# Mutating a nanobody against a LysR family regulator

The target is a LysR family transcriptional regulator from Gammaproteobacteria, possibly a single domain of it.

Target sequence: MNLTIRQFRAFLAVADLRSFTAASKYLCITQGAVSGLINEMESQMEVSLFDRTSRVVKLSPDGEKFLPAAMRVVEEFQRAENYARDLKEIKKSLVRVVGAPQPIDRKSV

Starting nanobody, numbered sequentially along the chain: QVQLVESGGGLVQAGDSLRLSCAASGRTSSVNAMAWFRQAPGKEREFVAAIYLILGITYYADSVRGRFTISKDNAKNTVNLRMNSLKSEDTAIYYCAAAADSDDDDLPDPEAYDYWGQGTQVTVSS

Here is the predicted structure of the unmutated complex.
Amino acid sequence: MNLTIRQFRAFLAVADLRSFTAASKYLCITQGAVSGLINEMESQMEVSLFDRTSRVVKLSPDGEKFLPAAMRVVEEFQRAENYARDLKEIKKSLVRVVGAPQPIDRKSV
Amino acid sequence: QVQLVESGGGLVQAGDSLRLSCAASGRTSSVNAMAWFRQAPGKEREFVAAIYLILGITYYADSVRGRFTISKDNAKNTVNLRMNSLKSEDTAIYYCAAAADSDDDDLPDPEAYDYWGQGTQVTVSS
Repeated sequence: MNLTIRQFRAFLAVADLRSFTAASKYLCITQGAVSGLINEMESQMEVSLFDRTSRVVKLSPDGEKFLPAAMRVVEEFQRAENYARDLKEIKKSLVRVVGAPQPIDRKSV
Repeated sequence: QVQLVESGGGLVQAGDSLRLSCAASGRTSSVNAMAWFRQAPGKEREFVAAIYLILGITYYADSVRGRFTISKDNAKNTVNLRMNSLKSEDTAIYYCAAAADSDDDDLPDPEAYDYWGQGTQVTVSS
């Protein structure tokens, strides 16, 4: 199984907006690309994440069960990126000498 | 299956601020959006603000844009409405609403919402 962060983000956008078209506008990709990301995710998981039988797209029972885990993945991925960005800025600050900014981390409140 | 409880209403003066809260309980995983509506005496219920609960995308009625702010706290399953620069025209019963199963995806439409709170009174005196 090889799920990607793009698939998780597409899942959350469709879950919230209940529309592949609305999700595609939010993600700034085509509706077909959103559909492809969801279809691949469902194929790898061997479950349906959405119920498409009504006018609006809704989470399936499996989709509802999966939602909390998907939210945690995206949240933790964002935290890791923020941490990586902070490491980069600390490294830049240690290299720069003249006009060095305040220490980046662990100052007292 | 979803219960909504509003709080924070009261009597205030024009120009004041007020914060409403709506706590959701029950099968909240099915809820994708929450909203505030209001109803003044002798008027129809009108849309105030809505928020998508995962992405945090917000919508406002023109009459409140720039004065009211809707926000969510997913950890507490609450949605808040901060109301600034209140006017006498803002006097109404404010209702919290939650969208889950409706086929109507237009968030200003009351038909989009399956669950409603009991309402909280806001009175703005001049």

All structures and binding effects described here come from computation, not measurement.

## Design 1: aspartate 101 to tyrosine

Asp101, in the nanobody's CDR3, makes a backbone hydrogen bond to target Lys58. Mutating it to tyrosine is expected to reduce affinity. The mutant cannot be placed reliably on the target, so the cause is uncertain, though a bulky ring may disturb the loop. The starting sequence remains the running best.

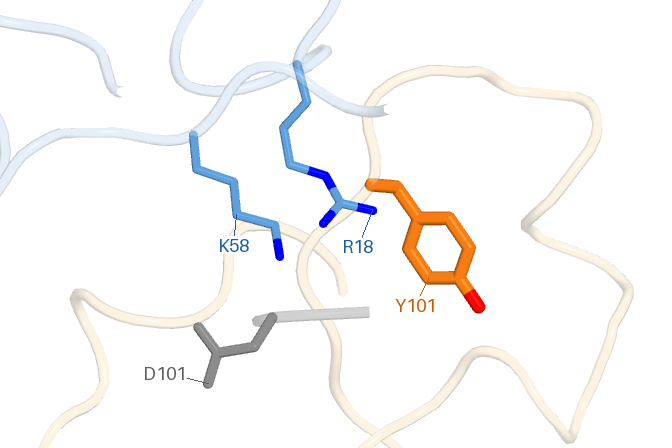
Aspartate 101 (gray) to tyrosine (orange), overlaid on the earlier pose, with target Arg18 and Lys58 in blue. Here and below, any dashes link polar atoms that lie close in one sampled model; the discussion ignores those that don't recur across predictions.

## Design 2: leucine 53 to isoleucine

Leu53 in CDR2 only grazes target Asp16. Isoleucine here is predicted to be harmless but no improvement, and is not kept. It grazes Asp16 too, while nanobody Asp103 stops resting against target Arg55. Position 53 probably contributes little directly.

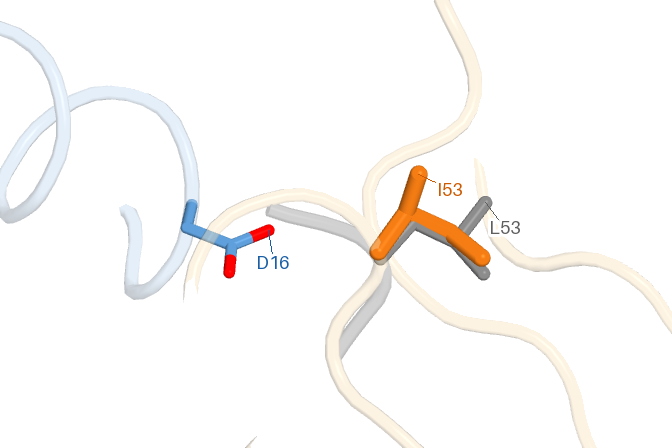
Leucine 53 to isoleucine, beside target Asp16.

## Design 3: tyrosine 52 to aspartate

Tyr52 in CDR2 lies against target Asp16 and Leu17. The calculation strongly disfavors aspartate in its place. No dependable binding mode emerges, but a negative charge beside Asp16 would plausibly be repelled.

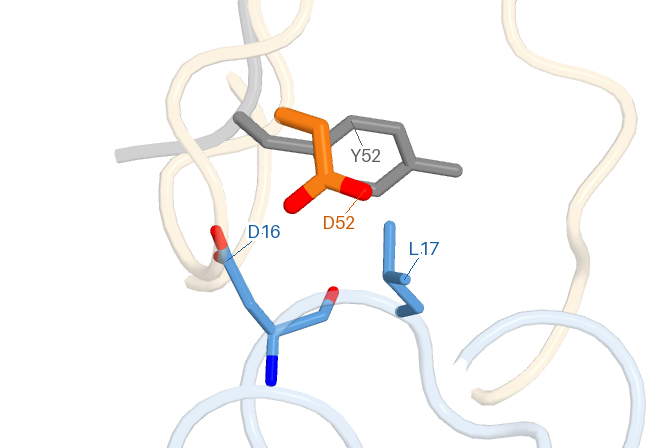
Tyrosine 52 to aspartate, overlaid on the earlier pose, with target Asp16 and Leu17.

## Design 4: tyrosine 52 to serine

Serine removes the same ring from target Asp16 and Leu17. Predicted affinity is essentially unchanged, and tyrosine stays. Ser52 hydrogen-bonds to Asp16, and nanobody Ile57 replaces its neighbor Leu55 against Leu17, while nanobody Asp103 loses its packing against target Arg55. The new hydrogen bond may offset the missing ring.

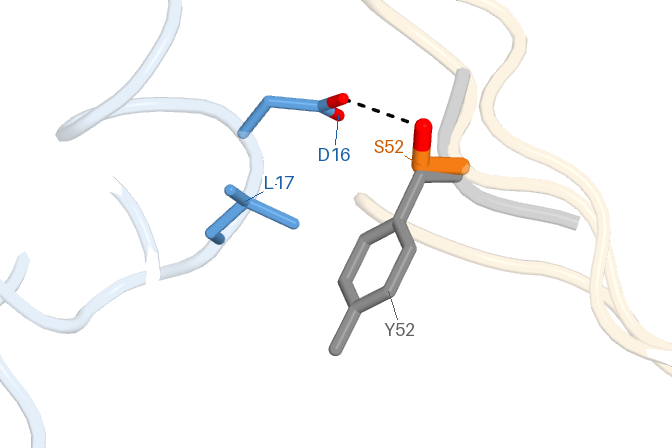
Tyrosine 52 to serine, with target Asp16 and Leu17.

## Design 5: leucine 55 to asparagine

Leu55 in CDR2 nestles among target Ala13, Asp16, Leu17 and Tyr26, and its backbone hydrogen-bonds to Asp16. With asparagine, the predicted effect is strongly negative. The complex cannot be modelled with confidence; a polar amide is probably a poor substitute on this largely hydrophobic patch.

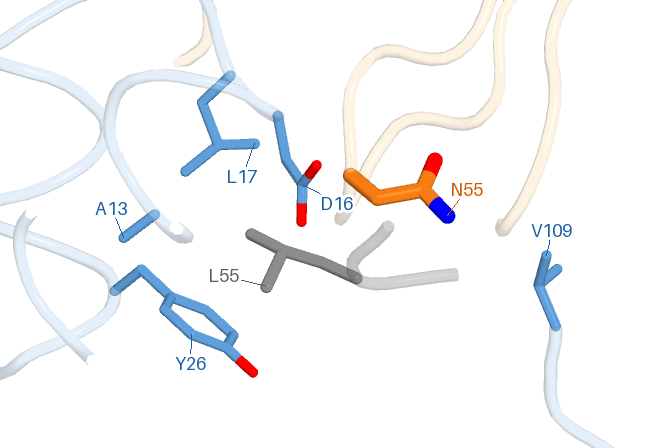
Leucine 55 to asparagine, with target Ala13, Asp16, Leu17, Tyr26 and Val109.

## Design 6: tyrosine 52 to histidine

Histidine puts a smaller ring where nanobody Tyr52 meets target Asp16 and Leu17. The mutation is computed to be neutral and is not carried forward. His52 still touches both residues and hydrogen-bonds to the side chain and backbone of Asp16, although nanobody Asp103 no longer leans on target Arg55. A polar ring appears to be an even trade.

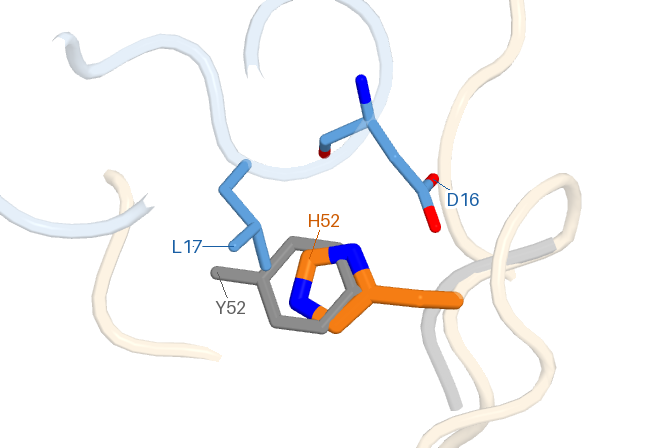
Tyrosine 52 to histidine, with target Asp16 and Leu17.

## Design 7: glycine 56 to leucine

Gly56 in CDR2 has only marginal contact with target Asp16. Leucine at this position is expected to enhance affinity, and the design becomes the running best. Leu56 itself remains peripheral, but target Arg55 gains a salt bridge to nanobody Asp105 and loses its packing with nanobody Asp103. The benefit may be indirect, perhaps because replacing a flexible glycine steadies the loops.

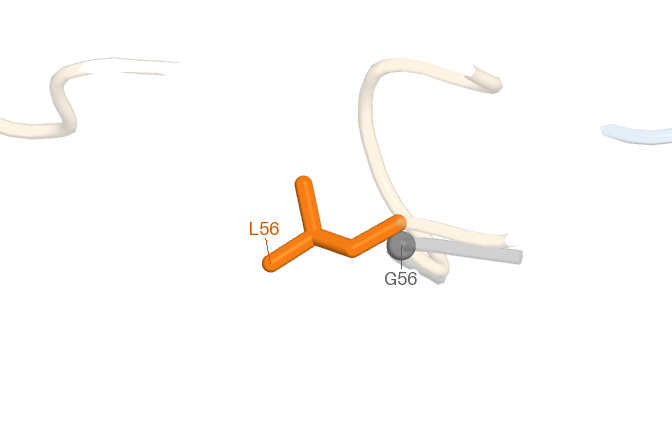
Glycine 56 to leucine, with no target residue near enough to be drawn.

## Design 8: tyrosine 52 to phenylalanine

With Leu56 in place, nanobody Tyr52 still lies against target Asp16 and Leu17, and phenylalanine removes only its hydroxyl. This is computed to be highly unfavorable. The ring keeps its partners, but the nanobody shifts. Among other changes, its Arg27 loses a salt bridge to target Glu64 and its Asp101 gains one to target Arg18. An uncharged polar group seems to matter here, although tyrosine's own contacts do not show why.

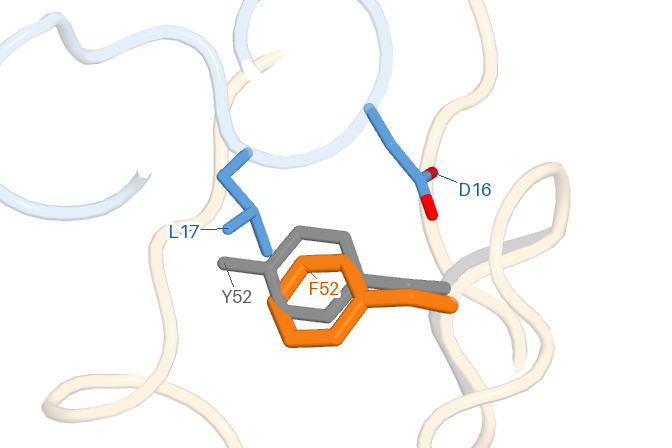
Tyrosine 52 to phenylalanine, with target Asp16 and Leu17.

## Design 9: aspartate 105 to glutamate

Asp105 in CDR3 forms a salt bridge with target Arg55 and touches target Val56. Lengthening it to glutamate is predicted to be very harmful. Glu105 finds no stable partner, and nanobody Arg27 and Asp101 lose their links to target Glu64 and Lys58, despite new contacts elsewhere. The longer side chain apparently fits poorly, even with the charge conserved.

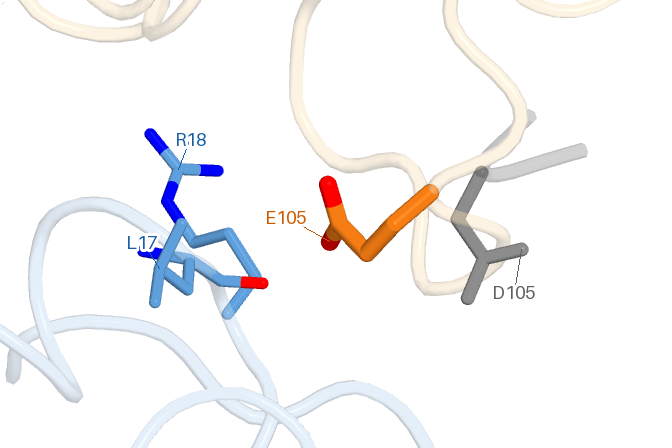
Aspartate 105 to glutamate, with the earlier nanobody overlaid on the new pose near target Leu17 and Arg18.

## Design 10: tyrosine 52 to glycine

Glycine strips away the nanobody side chain that covers target Asp16 and Leu17. The mutation is expected to reduce affinity sharply. No reliable pose results. Unlike serine, glycine has no side-chain hydrogen bond to offer in return, and it may also loosen CDR2.

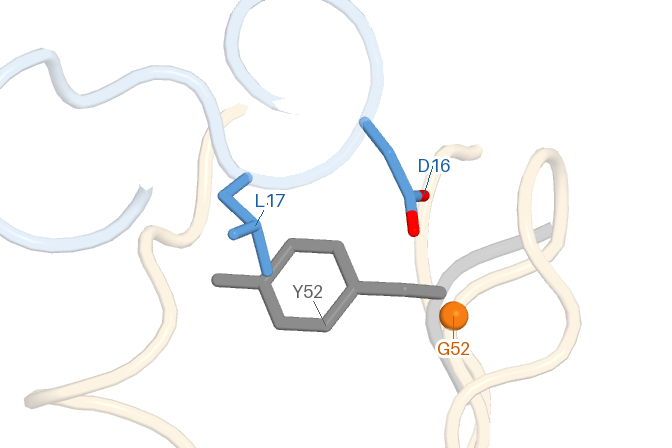
Tyrosine 52 to glycine, with target Asp16 and Leu17.

## Design 11: asparagine 32 to threonine

Asn32 in CDR1 hydrogen-bonds to the backbone of target Asp16 and sits against both Asp16 and Arg18. Threonine is strongly disfavored by the calculation. Its contacts cannot be assigned, but the shorter, branched side chain may fail to reach that backbone.

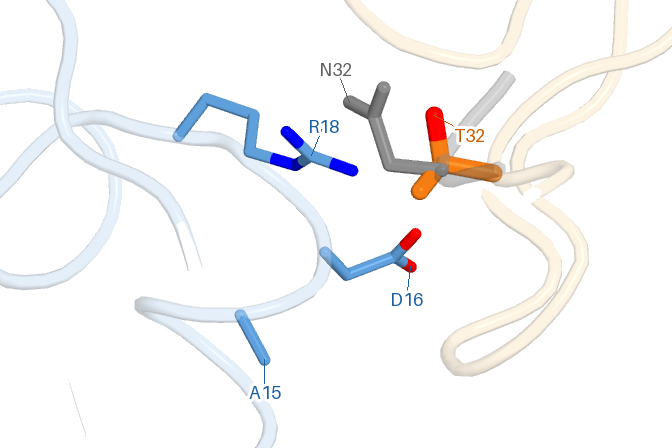
Asparagine 32 to threonine, with target Ala15, Asp16 and Arg18.

## Design 12: asparagine 32 to aspartate

Aspartate keeps the shape of nanobody Asn32 but presents a carboxylate to the backbone of target Asp16. The predicted effect is severely negative, and the pose is left uncertain. A likely explanation is that aspartate cannot donate a hydrogen bond and brings like charges together.

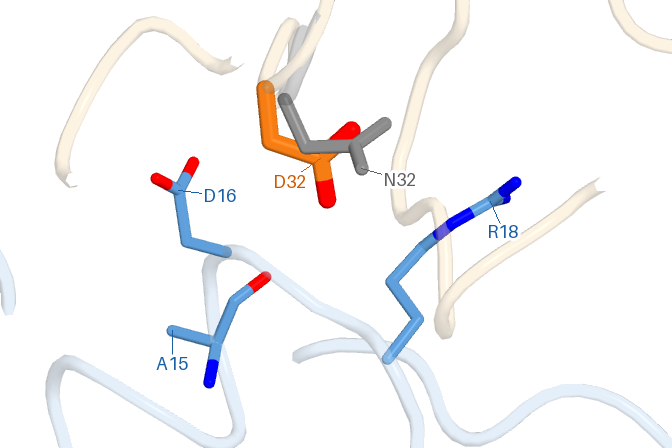
Asparagine 32 to aspartate, overlaid on the earlier pose, with target Ala15, Asp16 and Arg18.

## Design 13: isoleucine 54 to leucine

Ile54 in CDR2 fits against target Leu12, Asp16, Leu67 and Met71, with a backbone hydrogen bond to Asp16. Its isomer leucine is computed to be very unfavorable. No trustworthy complex is obtained, but the result suggests that this hydrophobic site between helices is sensitive to where the side chain branches.

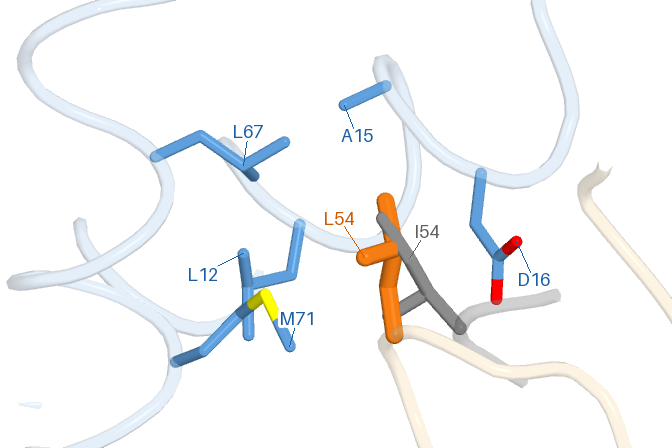
Isoleucine 54 to leucine, with target Leu12, Ala15, Asp16, Leu67 and Met71.

## Design 14: asparagine 32 to glutamate

Glutamate places a longer, acidic side chain where nanobody Asn32 meets target Asp16 and Arg18. A large loss of affinity is expected. The binding mode is unresolved; glutamate presumably shares aspartate's drawbacks while needing more room.

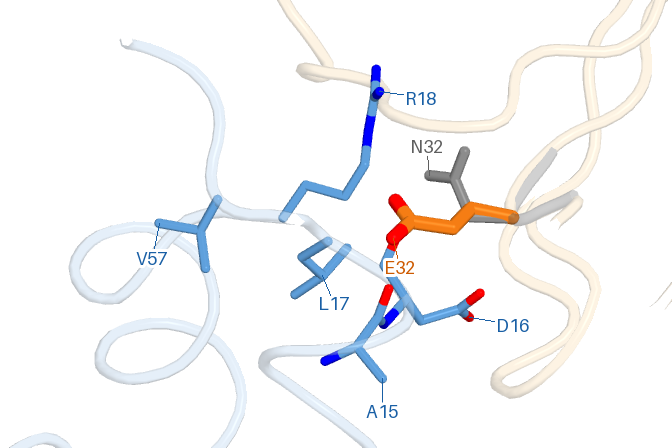
Asparagine 32 to glutamate, overlaid on the earlier pose, with target Ala15, Asp16, Leu17, Arg18 and Val57.

## Design 15: aspartate 105 to asparagine

Asparagine neutralizes nanobody Asp105, which pairs with target Arg55 and touches Val56. The mutation is predicted to be helpful and joins Leu56 in the running best. Asn105 gives up the salt bridge but stays against Val56, and hydrogen-bonds to target Arg18 and the backbone of target Leu17. An amide that both donates and accepts seems to suit this spot better than either acid.

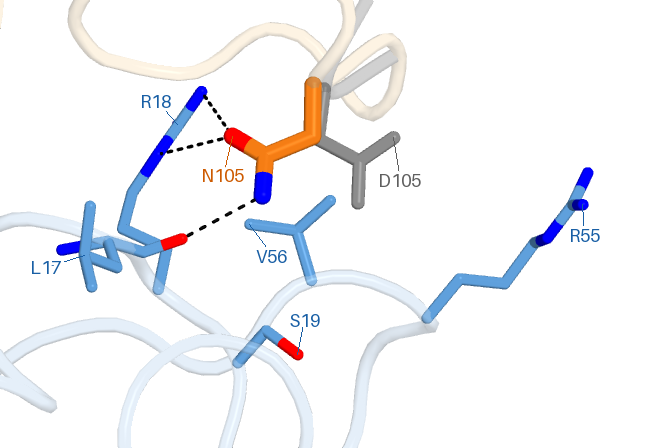
Aspartate 105 to asparagine, with target Leu17, Arg18, Ser19, Arg55 and Val56.

## Design 16: asparagine 32 to tyrosine

In the new running best, Asn32 bonds to the backbone of target Asp16 and rests on target Arg18. The calculation disfavors tyrosine here. Tyr32 keeps the Arg18 contact but not the hydrogen bond. CDR3 gains some contacts but loses links to target Lys58 and the bond from its Ser102 to Arg18, suggesting that the ring disturbs that loop.

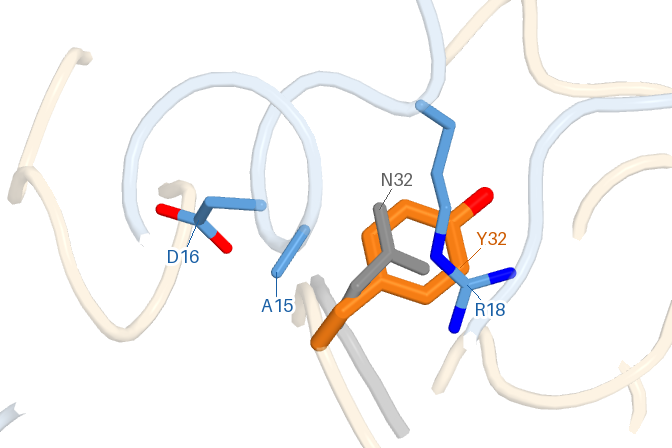
Asparagine 32 to tyrosine, with target Ala15, Asp16 and Arg18.

## Design 17: asparagine 32 to tryptophan

Tryptophan brings a still larger ring to the site where nanobody Asn32 engages target Asp16 and Arg18. It is predicted to be highly harmful. Trp32 touches Arg18 without bonding to Asp16, and nanobody Ala100 and Asp101 lose their backbone bonds to target Arg18 and Lys58. CDR2 also repacks. Bulk probably compounds the loss of the amide.

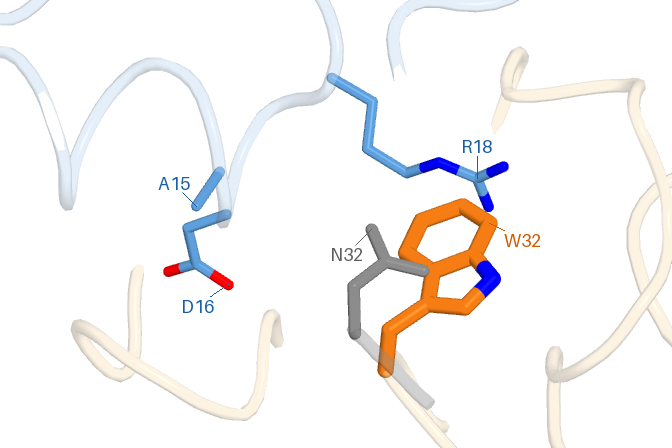
Asparagine 32 to tryptophan, with target Ala15, Asp16 and Arg18.

## Design 18: serine 30 to histidine

Ser30 in CDR1 just brushes target Glu64. With histidine the predicted effect is positive, so His30 enters the running best. It too only brushes Glu64, and the added contact lies elsewhere, between nanobody Asn105 and target Arg18. The contacts do not clearly explain the gain.

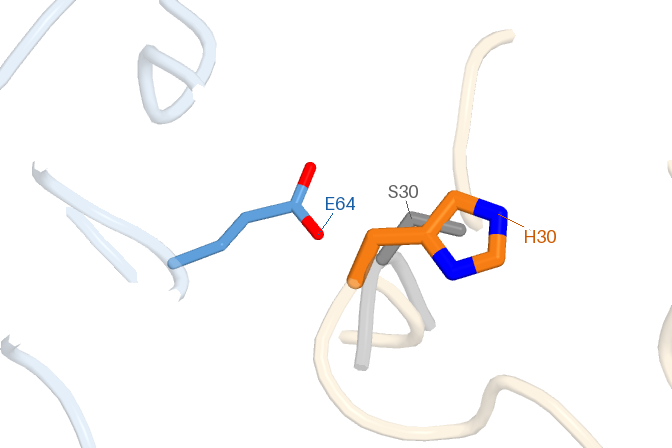
Serine 30 to histidine, beside target Glu64.

## Design 19: aspartate 103 to tyrosine

In the running best, Asp103 of CDR3 forms a salt bridge with target Lys58. Tyrosine is expected to reduce affinity greatly and is not adopted. Tyr103 lies against target Arg18, Val56 and Lys58, but the salt bridge disappears, as do hydrogen bonds from nanobody Ser29, Asp101 and Asn105 to target Glu64, Lys58 and Leu17, respectively. The extra packing and a new bond from nanobody Asn32 to Arg18 apparently cannot compensate.

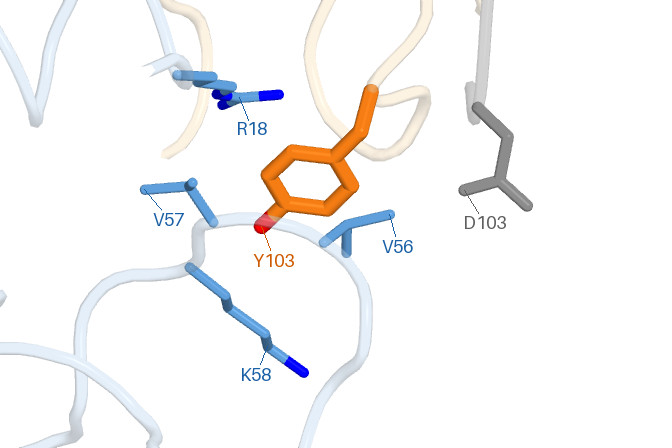
Aspartate 103 to tyrosine, with the earlier nanobody overlaid on the new pose near target Arg18, Val56, Val57 and Lys58.

## The final design

The best design combines glycine 56 to leucine, aspartate 105 to asparagine and serine 30 to histidine. The calculation favors it far above the start and models its interface with confidence.

Final sequence: QVQLVESGGGLVQAGDSLRLSCAASGRTSHVNAMAWFRQAPGKEREFVAAIYLILLITYYADSVRGRFTISKDNAKNTVNLRMNSLKSEDTAIYYCAAAADSDDNDLPDPEAYDYWGQGTQVTVSS

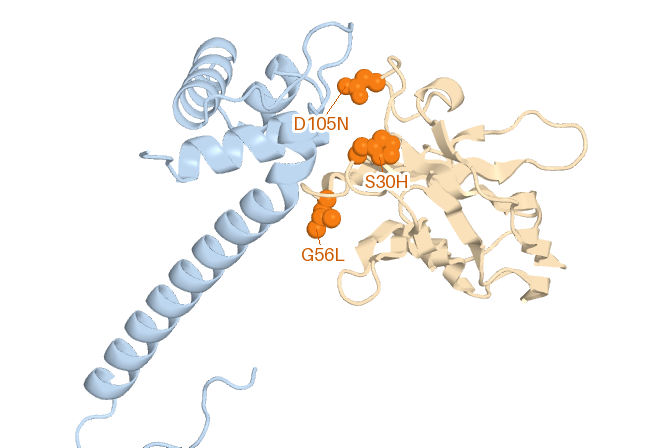
The whole final complex, with the target pale blue, the nanobody pale orange and the mutated side chains as orange spheres.

## What this target wants from a binder

The predictions favor hydrophobic CDR2 residues against the target's helices: Ile54 on target Leu12, Leu67 and Met71, and Leu55 on target Ala13, Leu17 and Tyr26. Near target Asp16, they favor asparagine at nanobody position 32 over every replacement tried. Position 52 appears to need an uncharged polar side chain, with serine and histidine matching tyrosine in the starting background.

In CDR3, the predictions favor short polar side chains facing the target's loops around Arg18 and Lys58: aspartate at 101 and 103, and asparagine at 105. At the rim, nanobody Leu56 and His30 are computed to help despite little direct contact.

The calculations argue against acids at nanobody positions 32 and 52, phenylalanine or glycine at 52, asparagine at 55, and large rings at 32, 101 and 103. Even conservative mutations, such as leucine at 54 or glutamate at 105, carry a large predicted cost.